The target is the S1 motif domain of polyribonucleotide nucleotidyltransferase from Phocaeicola vulgatus.

Target sequence: GEVYVGKVRSVMPYGVFVEFLPGKDGLLHISEIDWKRLETIEEAGLKEGDEIEVKLLDIDPKTGKFKLSHK

Starting nanobody, numbered sequentially along the chain: QVQLVEYGGGSVQAGGYLRLSCVASGSTSSIQVMGWYRQAPGKERELVASILSPESIHYADSVKGRFTISRDNAKNTVYLQMNSLKPEDTAVYYCAAYVYSGGPTEYWGQGTQVTVSS

Predicted complex (target, then binder):
């Protein structure tokens, strides 16, 4: 549940990958960007290099992958 | 790598239903997101649904309320339950899997035809 200021590294139709700590990238899924439903990732208005506050929801213990939210 | 194979396509009448499945093999433990895209003749491929977790699912507006995506991690399989099918749902449906390792990598299935007749 901690909040970080991350940098957008990749924009994909299903979400954005955000570097929220040095060397640590997590996925901000399109469903986790806003309380208002987004139809497309373009509606989020995010591009590579943008800063965004994200909350760390989970770390998959098997893969070490980081699940992020902006809600 | 990752190989994806789609199952369950076919022809149905409007109002009908189909269930698609997509089985992943290979280095499947690294897959973060799975999803379904579709491409109708003469149109661009569009995202239909994507799933990160049971709590993080997205649907295109055109299918919301009619289609349900789900994932069985033990079987490395993603499903798309398609209810209340309409002729405009006619398309080739593609399974996709996404792996992030220094950058996003996308894997695609070969596609399965869904045809909905009026």
């Amino acid at each position: 549940g901690e909040v970080y200021v991350g940098k957008v590294r990749s924009v994909m139709p299903y979400g954005v990958f955000v570097e929220f700590l040095p060397g640590k990238d997590g996925l901000l899924h399109i469903s986790e960007i806003d309380w208002k439903r987004l139809e497309t990732i373009e509606e989020a208005g995010l591009k590579e290099g943008d800063e965004i506050e994200v909350k760390l929801l989970d770390i998959d213990p098997k893969t070490g992958k980081f699940k992020l939210s902006h809600k | 790598q990752v190989q994806l194979v789609e199952y369950g396509g076919g022809s149905v009448q409007a109002g009908g239903y189909l269930r698609l499945s997509c089985v992943a093999s290979g280095s499947t433990s690294s897959i973060q997101v799975m999803g379904w895209y579709r491409q109708a003749p003469g149109k661009e491929r569009e995202l239909v649904a994507s799933i990160l977790s049971p709590e993080s699912i997205h649907y295109a507006d055109s299918v919301k309320g009619r289609f349900t995506i789900s994932r069985d991690n033990a079987k490395n399989t993603v499903y798309l339950q398609m209810n209340s099918l309409k002729p405009e749902d006619t398309a080739v449906y593609y399974c996709a899997a996404y792996v992030y390792s220094g950058g996003p990598t996308e894997y695609w299935g070969q596609g399965t035809q869904v045809t909905v007749s009026s």

All structures and outcomes here are computed, with the effect of each edit inferred from prediction rather than measured.

Q: Is the S50Q variant a weaker or stronger partner for the target than the starting design?

A: Weaker, the prediction suggests. The edit lengthens a small polar side chain in the binder's CDR2. Neither version settles into a reliable position on the target, so contacts cannot explain the drop. The start remains the working design.

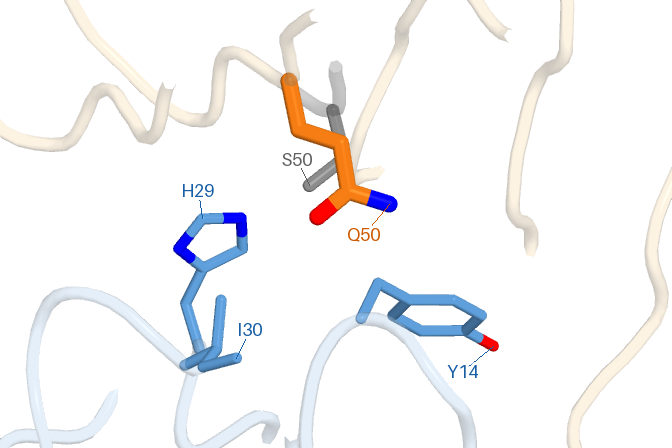
Binder edit S50Q with target Y14, H29 and I30; in close-ups the old side chain is gray, the new one orange and target residues blue. Throughout, dashed lines are the polar contacts of just the one model drawn; only those that persist from model to model count as bonds in the text.

Q: Is predicted binding lower or higher after Q32S in CDR1 and S56G in CDR2?

A: Lower. Both edits trim polar side chains, and glycine also makes the backbone more flexible. The binder's placement is still uncertain, leaving no contacts to compare, and both edits are dropped.

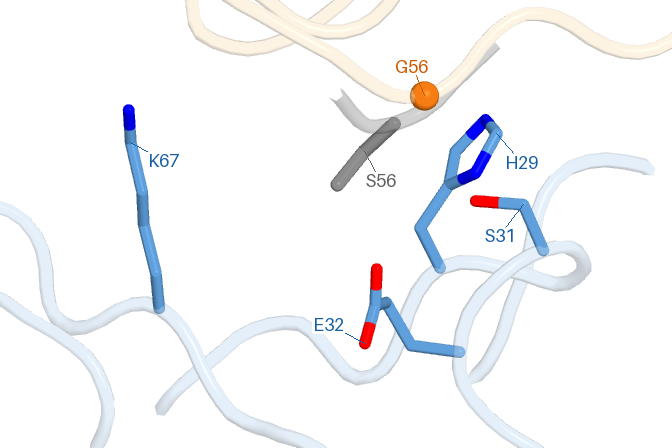
S56G with target H29, S31, E32 and K67.

Q: Rank Y98H against the working design: which is predicted to bind more strongly?

A: The variant, by a wide margin. The binder now takes up a well-defined position, with H98 in CDR3 resting against target Y14. Histidine keeps a flat ring but is smaller than tyrosine, and may fit more easily beside the target's ring. Y98H enters the working design.

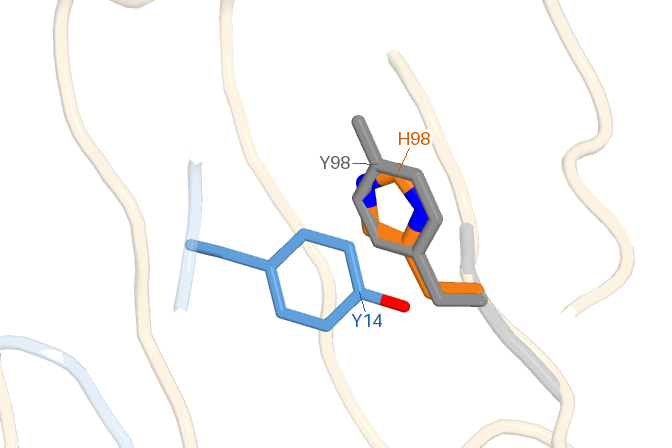
Y98H with target Y14.

Q: In which direction do V33Y and L52T shift predicted affinity?

A: Sharply downward. Binder V33 in CDR1 touches target Y14, while L52 in CDR2 lies against target L27, H29 and K67. After the edits, the binder has no dependable placement. Tyrosine may crowd the first site, or threonine may cover too little of the second.

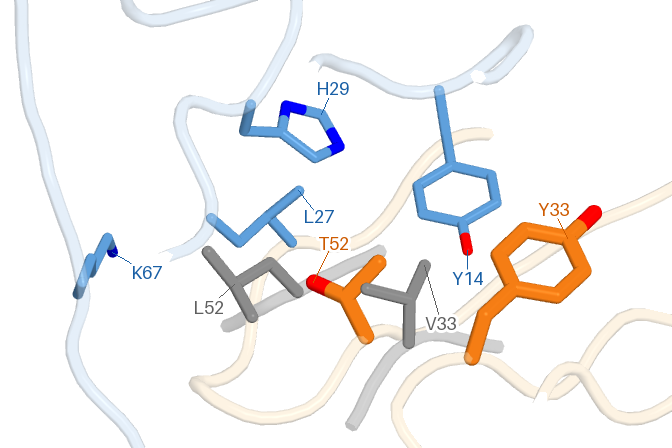
V33Y and L52T with target Y14, L27, H29 and K67.

Q: Does the variant with H58R and Y100F make a weaker or stronger partner?

A: Much weaker, as modelled. Binder H58 in CDR2 contacts target I30 and E39. Y100 in CDR3 lies against target F17 and D25, hydrogen-bonding to D25 and, through the backbone, to K65. The variant loses its defined position. Phenylalanine lacks the hydroxyl for the D25 bond and arginine replaces a ring with a flexible charged chain, so either could be responsible.

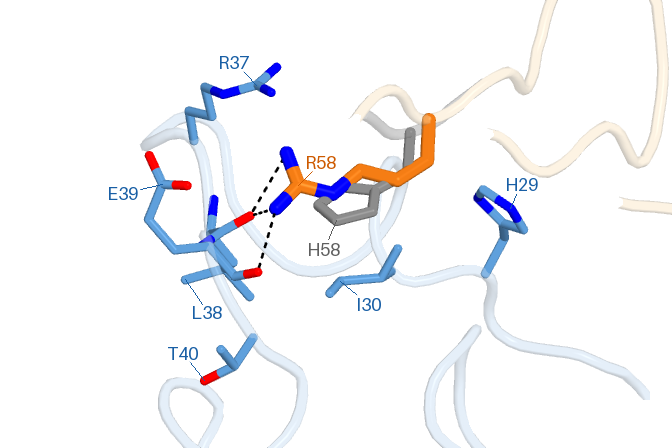
H58R with target I30, E39 and their neighbours.

Q: Is binding expected to be lower or higher after L52G and P104G?

A: Far lower. Glycine removes the leucine that meets target L27, H29 and K67, and the CDR3 proline that sits against target S10 and M12. No clear binding arrangement remains. Lost nonpolar surface and looser loops are both plausible causes.

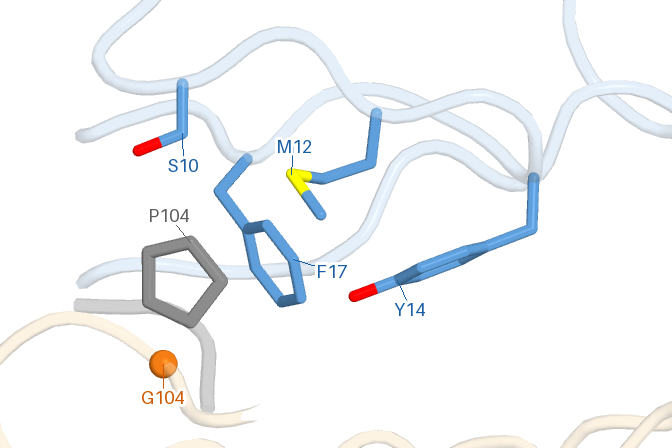
P104G, with the variant laid onto the earlier design's pose, beside target S10, M12, Y14 and F17.

Q: Rank Q32E with L52Y against the working design: which should bind more strongly?

A: The working design is predicted to. Binder residue 32 keeps its contact with target K65 and trades L27 for F17, but the new acid forms no salt bridge. Y52 meets the same three target residues as leucine, and binder framework residue L47 gains contact with target Y14. These contacts do not account for the decline.

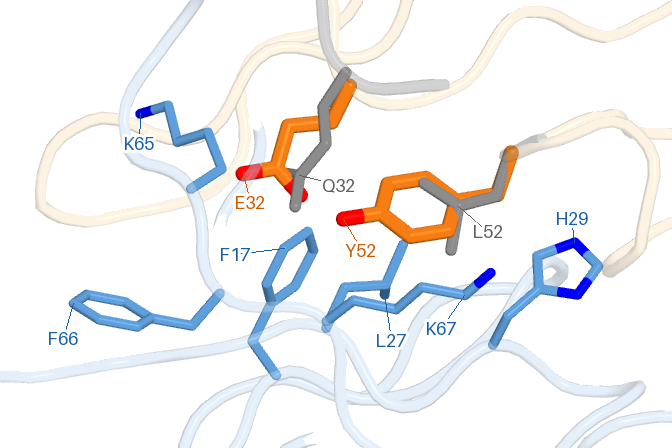
Q32E and L52Y with target F17, L27, H29, K65 and K67.

Q: Which way do Q32D and H58Y move predicted affinity?

A: Upward. Binder D32 exchanges target L27 for F17 and forms a salt bridge with K65. Y58 keeps the contact with target I30 and now hydrogen-bonds to the backbone of E39. Either new polar link could explain the gain.

The surroundings shift too. Binder S30 gains a backbone hydrogen bond to target K65, V33 reaches target L27, and L47 reaches target Y14. Meanwhile binder L52 leaves target L27, and S53 and S56 lose their hydrogen bonds to target K67. Both edits join Y98H in the working design.

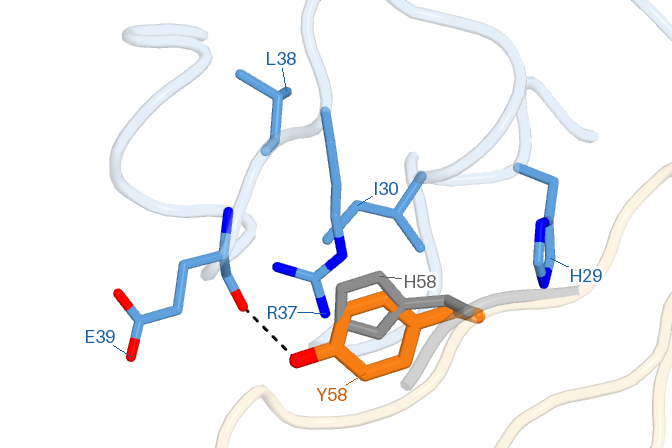
H58Y with target H29, I30, R37, L38 and E39.

Q: Is the S50N variant a weaker or stronger partner?

A: Much weaker, according to the prediction. Asparagine hydrogen-bonds to target H29, just as serine does. However, binder V33 loses target L27, and L47 loses target P13 and Y14, although L52 picks up target L27 and S56 picks up H29. The larger side chain may nudge the binder out of its fit, which would also agree with the S50Q result.

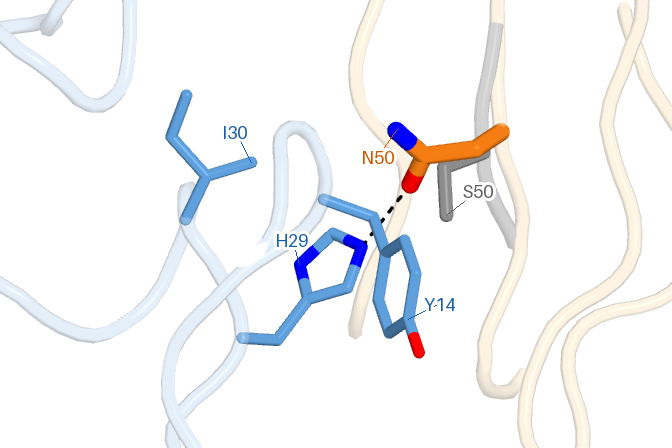
S50N with target Y14, H29 and I30.

Q: Is computed binding lower or higher after D32E and L52Y?

A: Far lower. Binder E32 retains the contact with target F17 and the salt bridge to K65. Y52 keeps target H29 and K67, adds L27, and hydrogen-bonds to the backbone of F66. Binder S53 and S56 also bond to target K67, and Y100 to target D25. The contacts leave this loss unexplained, a reminder that more links need not mean a better design.

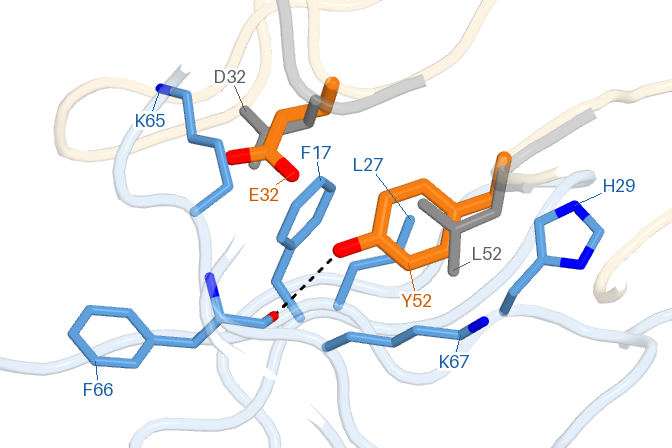
D32E and L52Y with target F17, L27, H29, K65, F66 and K67.

Q: Rank H98S with Y100I against the working design: which is the stronger predicted binder?

A: The working design, by far. Binder S98 still touches target Y14 and adds a hydrogen bond to it. I100 keeps target F17 and the backbone bond to K65, but trades D25 for L27. Nearby contacts reshuffle, with binder P104 gaining target F17 while D32 loses it. Removing two rings from CDR3 may spoil its match to the target's aromatic surface.

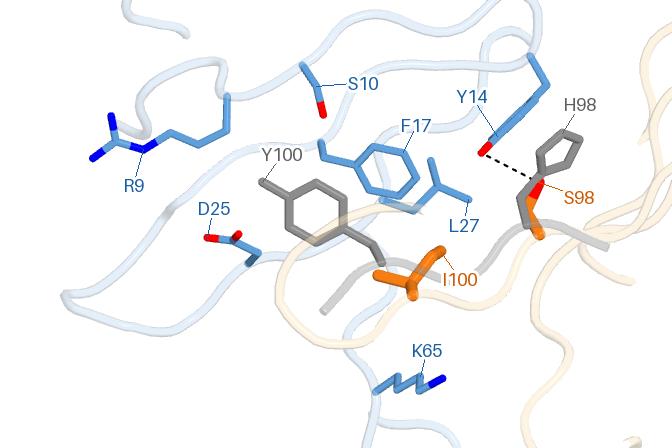
H98S and Y100I with target Y14, F17, D25, L27 and K65.

Q: In which direction should D32Q and I57T shift affinity?

A: Downward, in the prediction. Binder Q32 still meets target F17 and K65, but a neutral amide cannot form the salt bridge. Binder S30 also loses its backbone bond to target K65, while Y100 gains a hydrogen bond to target D25. CDR2 residue 57 only grazes target H29 and S31 in either form, so position 32 is the likelier cause, though it is not tested alone.

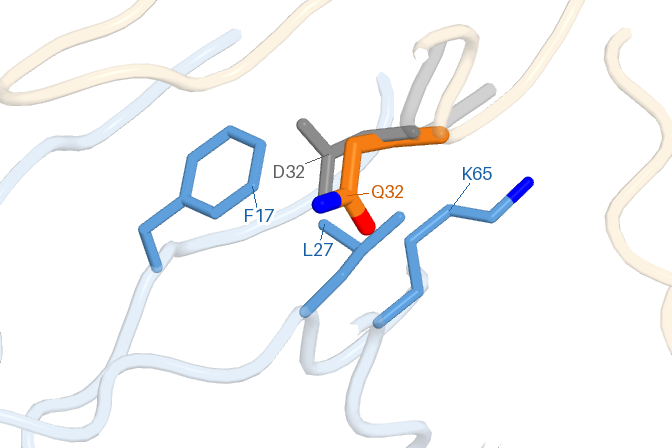
D32Q with target F17, L27 and K65.

Q: Is the variant with V33A and Y100M a weaker or stronger partner?

A: Far weaker, as computed. Alanine shortens the valine that spans target Y14 and L27, and methionine replaces the ring lying against target F17 and D25. The binder can no longer be placed reliably, perhaps because both edits reduce its cover of this largely nonpolar patch.

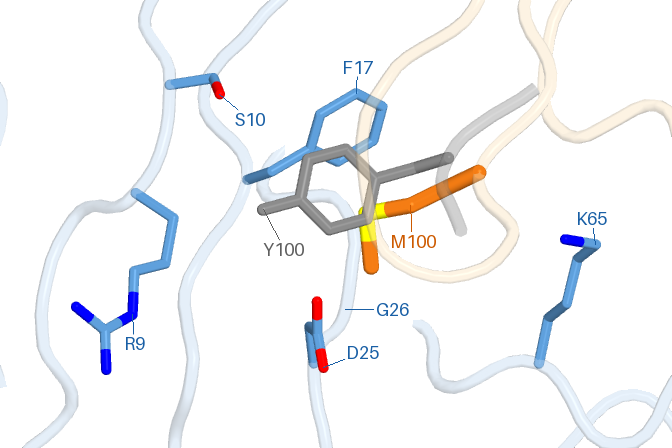
Y100M with target F17, D25, K65 and their neighbours.

Q: Is modelled binding lower or higher after V33S and Y58S?

A: Much lower, and the binder's position becomes uncertain. Serine offers little nonpolar surface to target Y14 and L27, where valine sits. At binder position 58, it is probably too short to cover target I30 or reach the E39 backbone as tyrosine does.

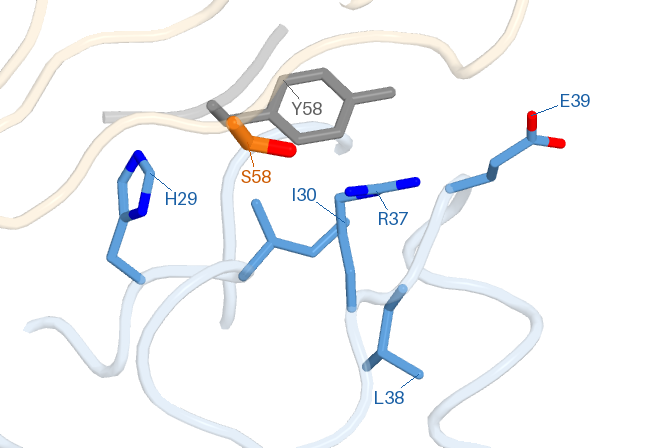
Y58S with target H29, I30, R37, L38 and E39.

Q: Rank Y100H with P104L against the working design: which binds more strongly in the prediction?

A: The working design, by a large margin. Binder H100 keeps tyrosine's contacts with target F17 and D25 and the backbone bond to K65. L104 keeps target M12 but trades S10 for F17. These modest changes hardly explain the loss; the smaller ring or the missing proline rigidity may matter.

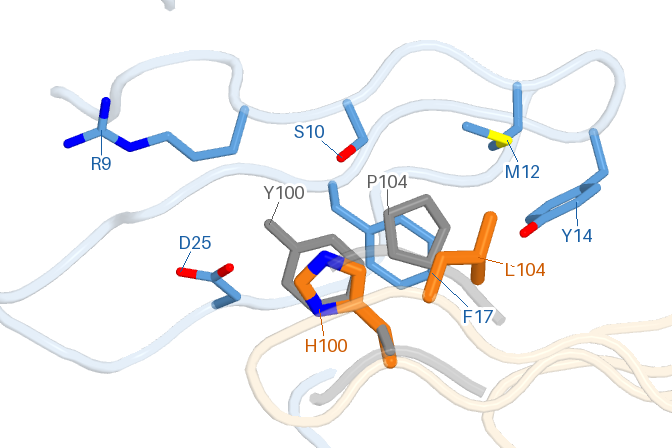
Y100H and P104L with target S10, M12, Y14, F17 and D25.

Q: Where do S50Y and E55K send predicted affinity?

A: Steeply downward, with no settled position on the target. Binder E55 in CDR2 only brushes target E32, whereas S50 hydrogen-bonds to target H29. Crowding by tyrosine would fit the other enlargements at position 50, although the charge reversal at 55 may contribute.

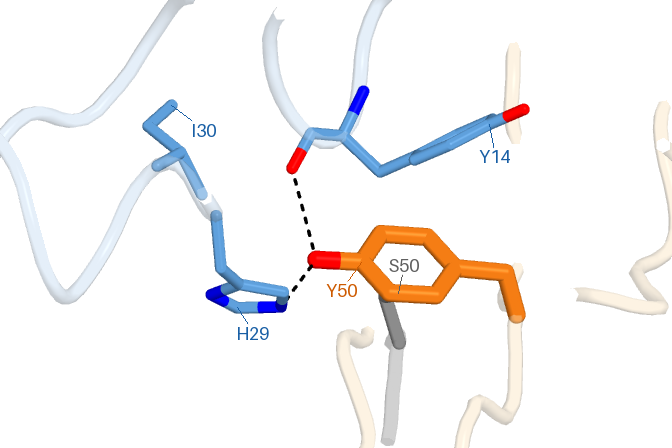
S50Y with target Y14, H29 and I30.

Q: Is the variant with H98Y and Y100R a weaker or stronger partner?

A: Much weaker, the prediction suggests, and its placement is unresolved. H98Y undoes the edit that first gave a defined interface. Y100R replaces the ring against target F17 with a positive chain that could suit target D25 but repel K65. The reversal alone might be enough.

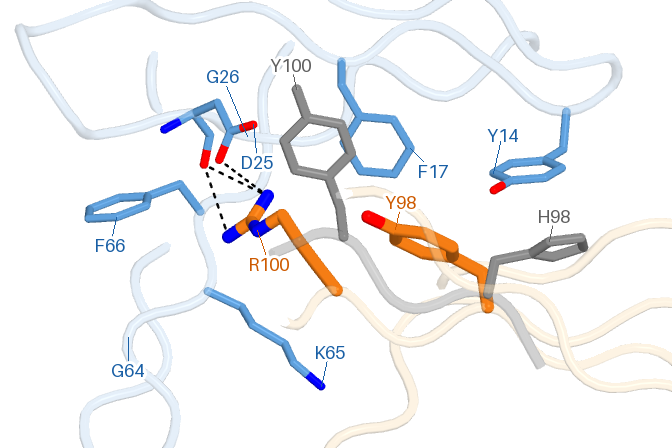
H98Y and Y100R with target Y14, F17, D25 and K65.

Q: Is expected binding lower or higher after S56N and H98R?

A: Far lower. Binder S56 touches and hydrogen-bonds to target E32, and H98 rests against target Y14. With larger side chains at both sites, no trustworthy arrangement emerges. Arginine may fit poorly where the compact ring sits, or asparagine may disturb the bond to the target's acid.

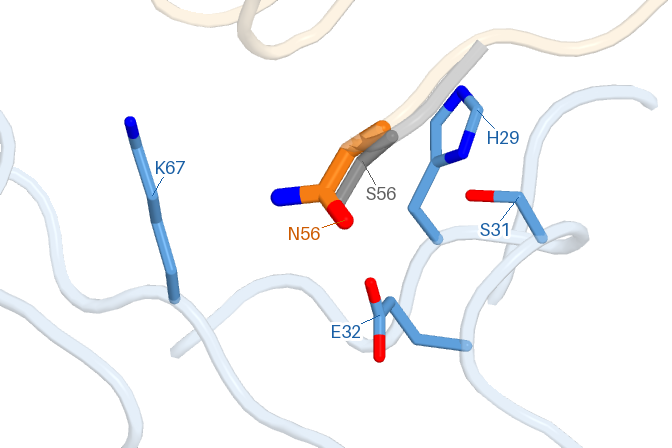
S56N, with the variant laid onto the earlier design's pose, beside target H29, S31, E32 and K67.

Q: Rank S101T with E106D against the working design: which is predicted to bind more strongly?

A: The variant. Both edits lie in CDR3, at the rim of the interface. Binder S101 has no consistent target contact, while T101 just brushes target K65. E106 grazes target M12, and D106 grazes both M12 and Y14. Such faint contacts explain little, though a subtle change in loop shape is possible. Both edits are kept.

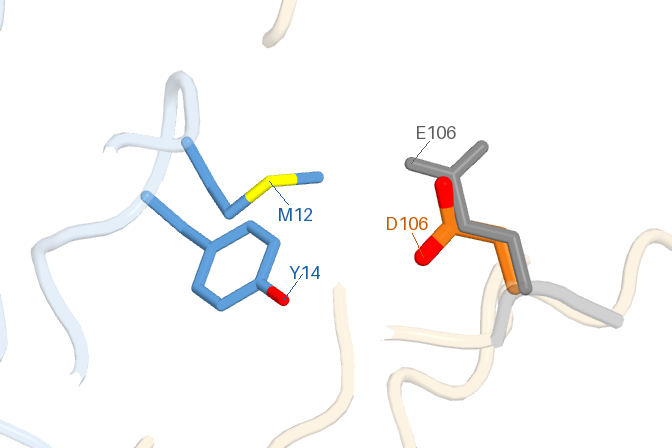
E106D with target M12 and Y14.

The best design overall carries Q32D, H58Y, Y98H, S101T and E106D. It is predicted to bind far better than the start, with a confidently modelled interface.

Final sequence: QVQLVEYGGGSVQAGGYLRLSCVASGSTSSIDVMGWYRQAPGKERELVASILSPESIYYADSVKGRFTISRDNAKNTVYLQMNSLKPEDTAVYYCAAHVYTGGPTDYWGQGTQVTVSS

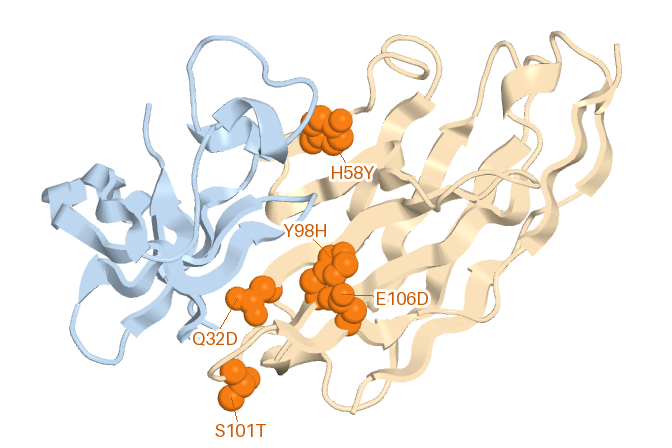
The whole final complex, with the target pale blue, the binder pale orange and side chains that differ from the start as orange spheres.

The predictions favor a binder that covers the target's exposed aromatic and nonpolar residues with closely fitted side chains. Histidine at binder position 98, against target Y14, has the clearest support, since it is the only gain from a single edit. Around it, the favored residues are valine at 33 against target Y14 and L27, tyrosine at 100 against F17 and D25, proline at 104 against S10 and M12, and leucine at 52 against H29 and K67. Binder framework residue L47 adds cover over target P13 and Y14.

For polar links, the predictions favor a short acid at binder position 32 to pair with target K65, and tyrosine at 58 to span target I30 and the E39 backbone. Small serines at 50 and 56 hydrogen-bond to target H29 and E32. Backbone bonds join binder S30 and Y100 to target K65, and binder Y59 to target R37. That arginine also forms a salt bridge with binder D61, although like charges sit close together here: binder D61 by target E39, and binder K64 by target R37. At the rim, threonine at 101 and aspartate at 106 are favored as a pair.

The predictions argue most directly against enlarging binder S50 or restoring tyrosine at 98. Every variant replacing V33, L52, Y100 or P104 also fares worse, but each carries a second edit, so those cautions are less certain. An added hydrogen bond is not reason enough to keep an edit, because predicted binding can fall even as new bonds appear.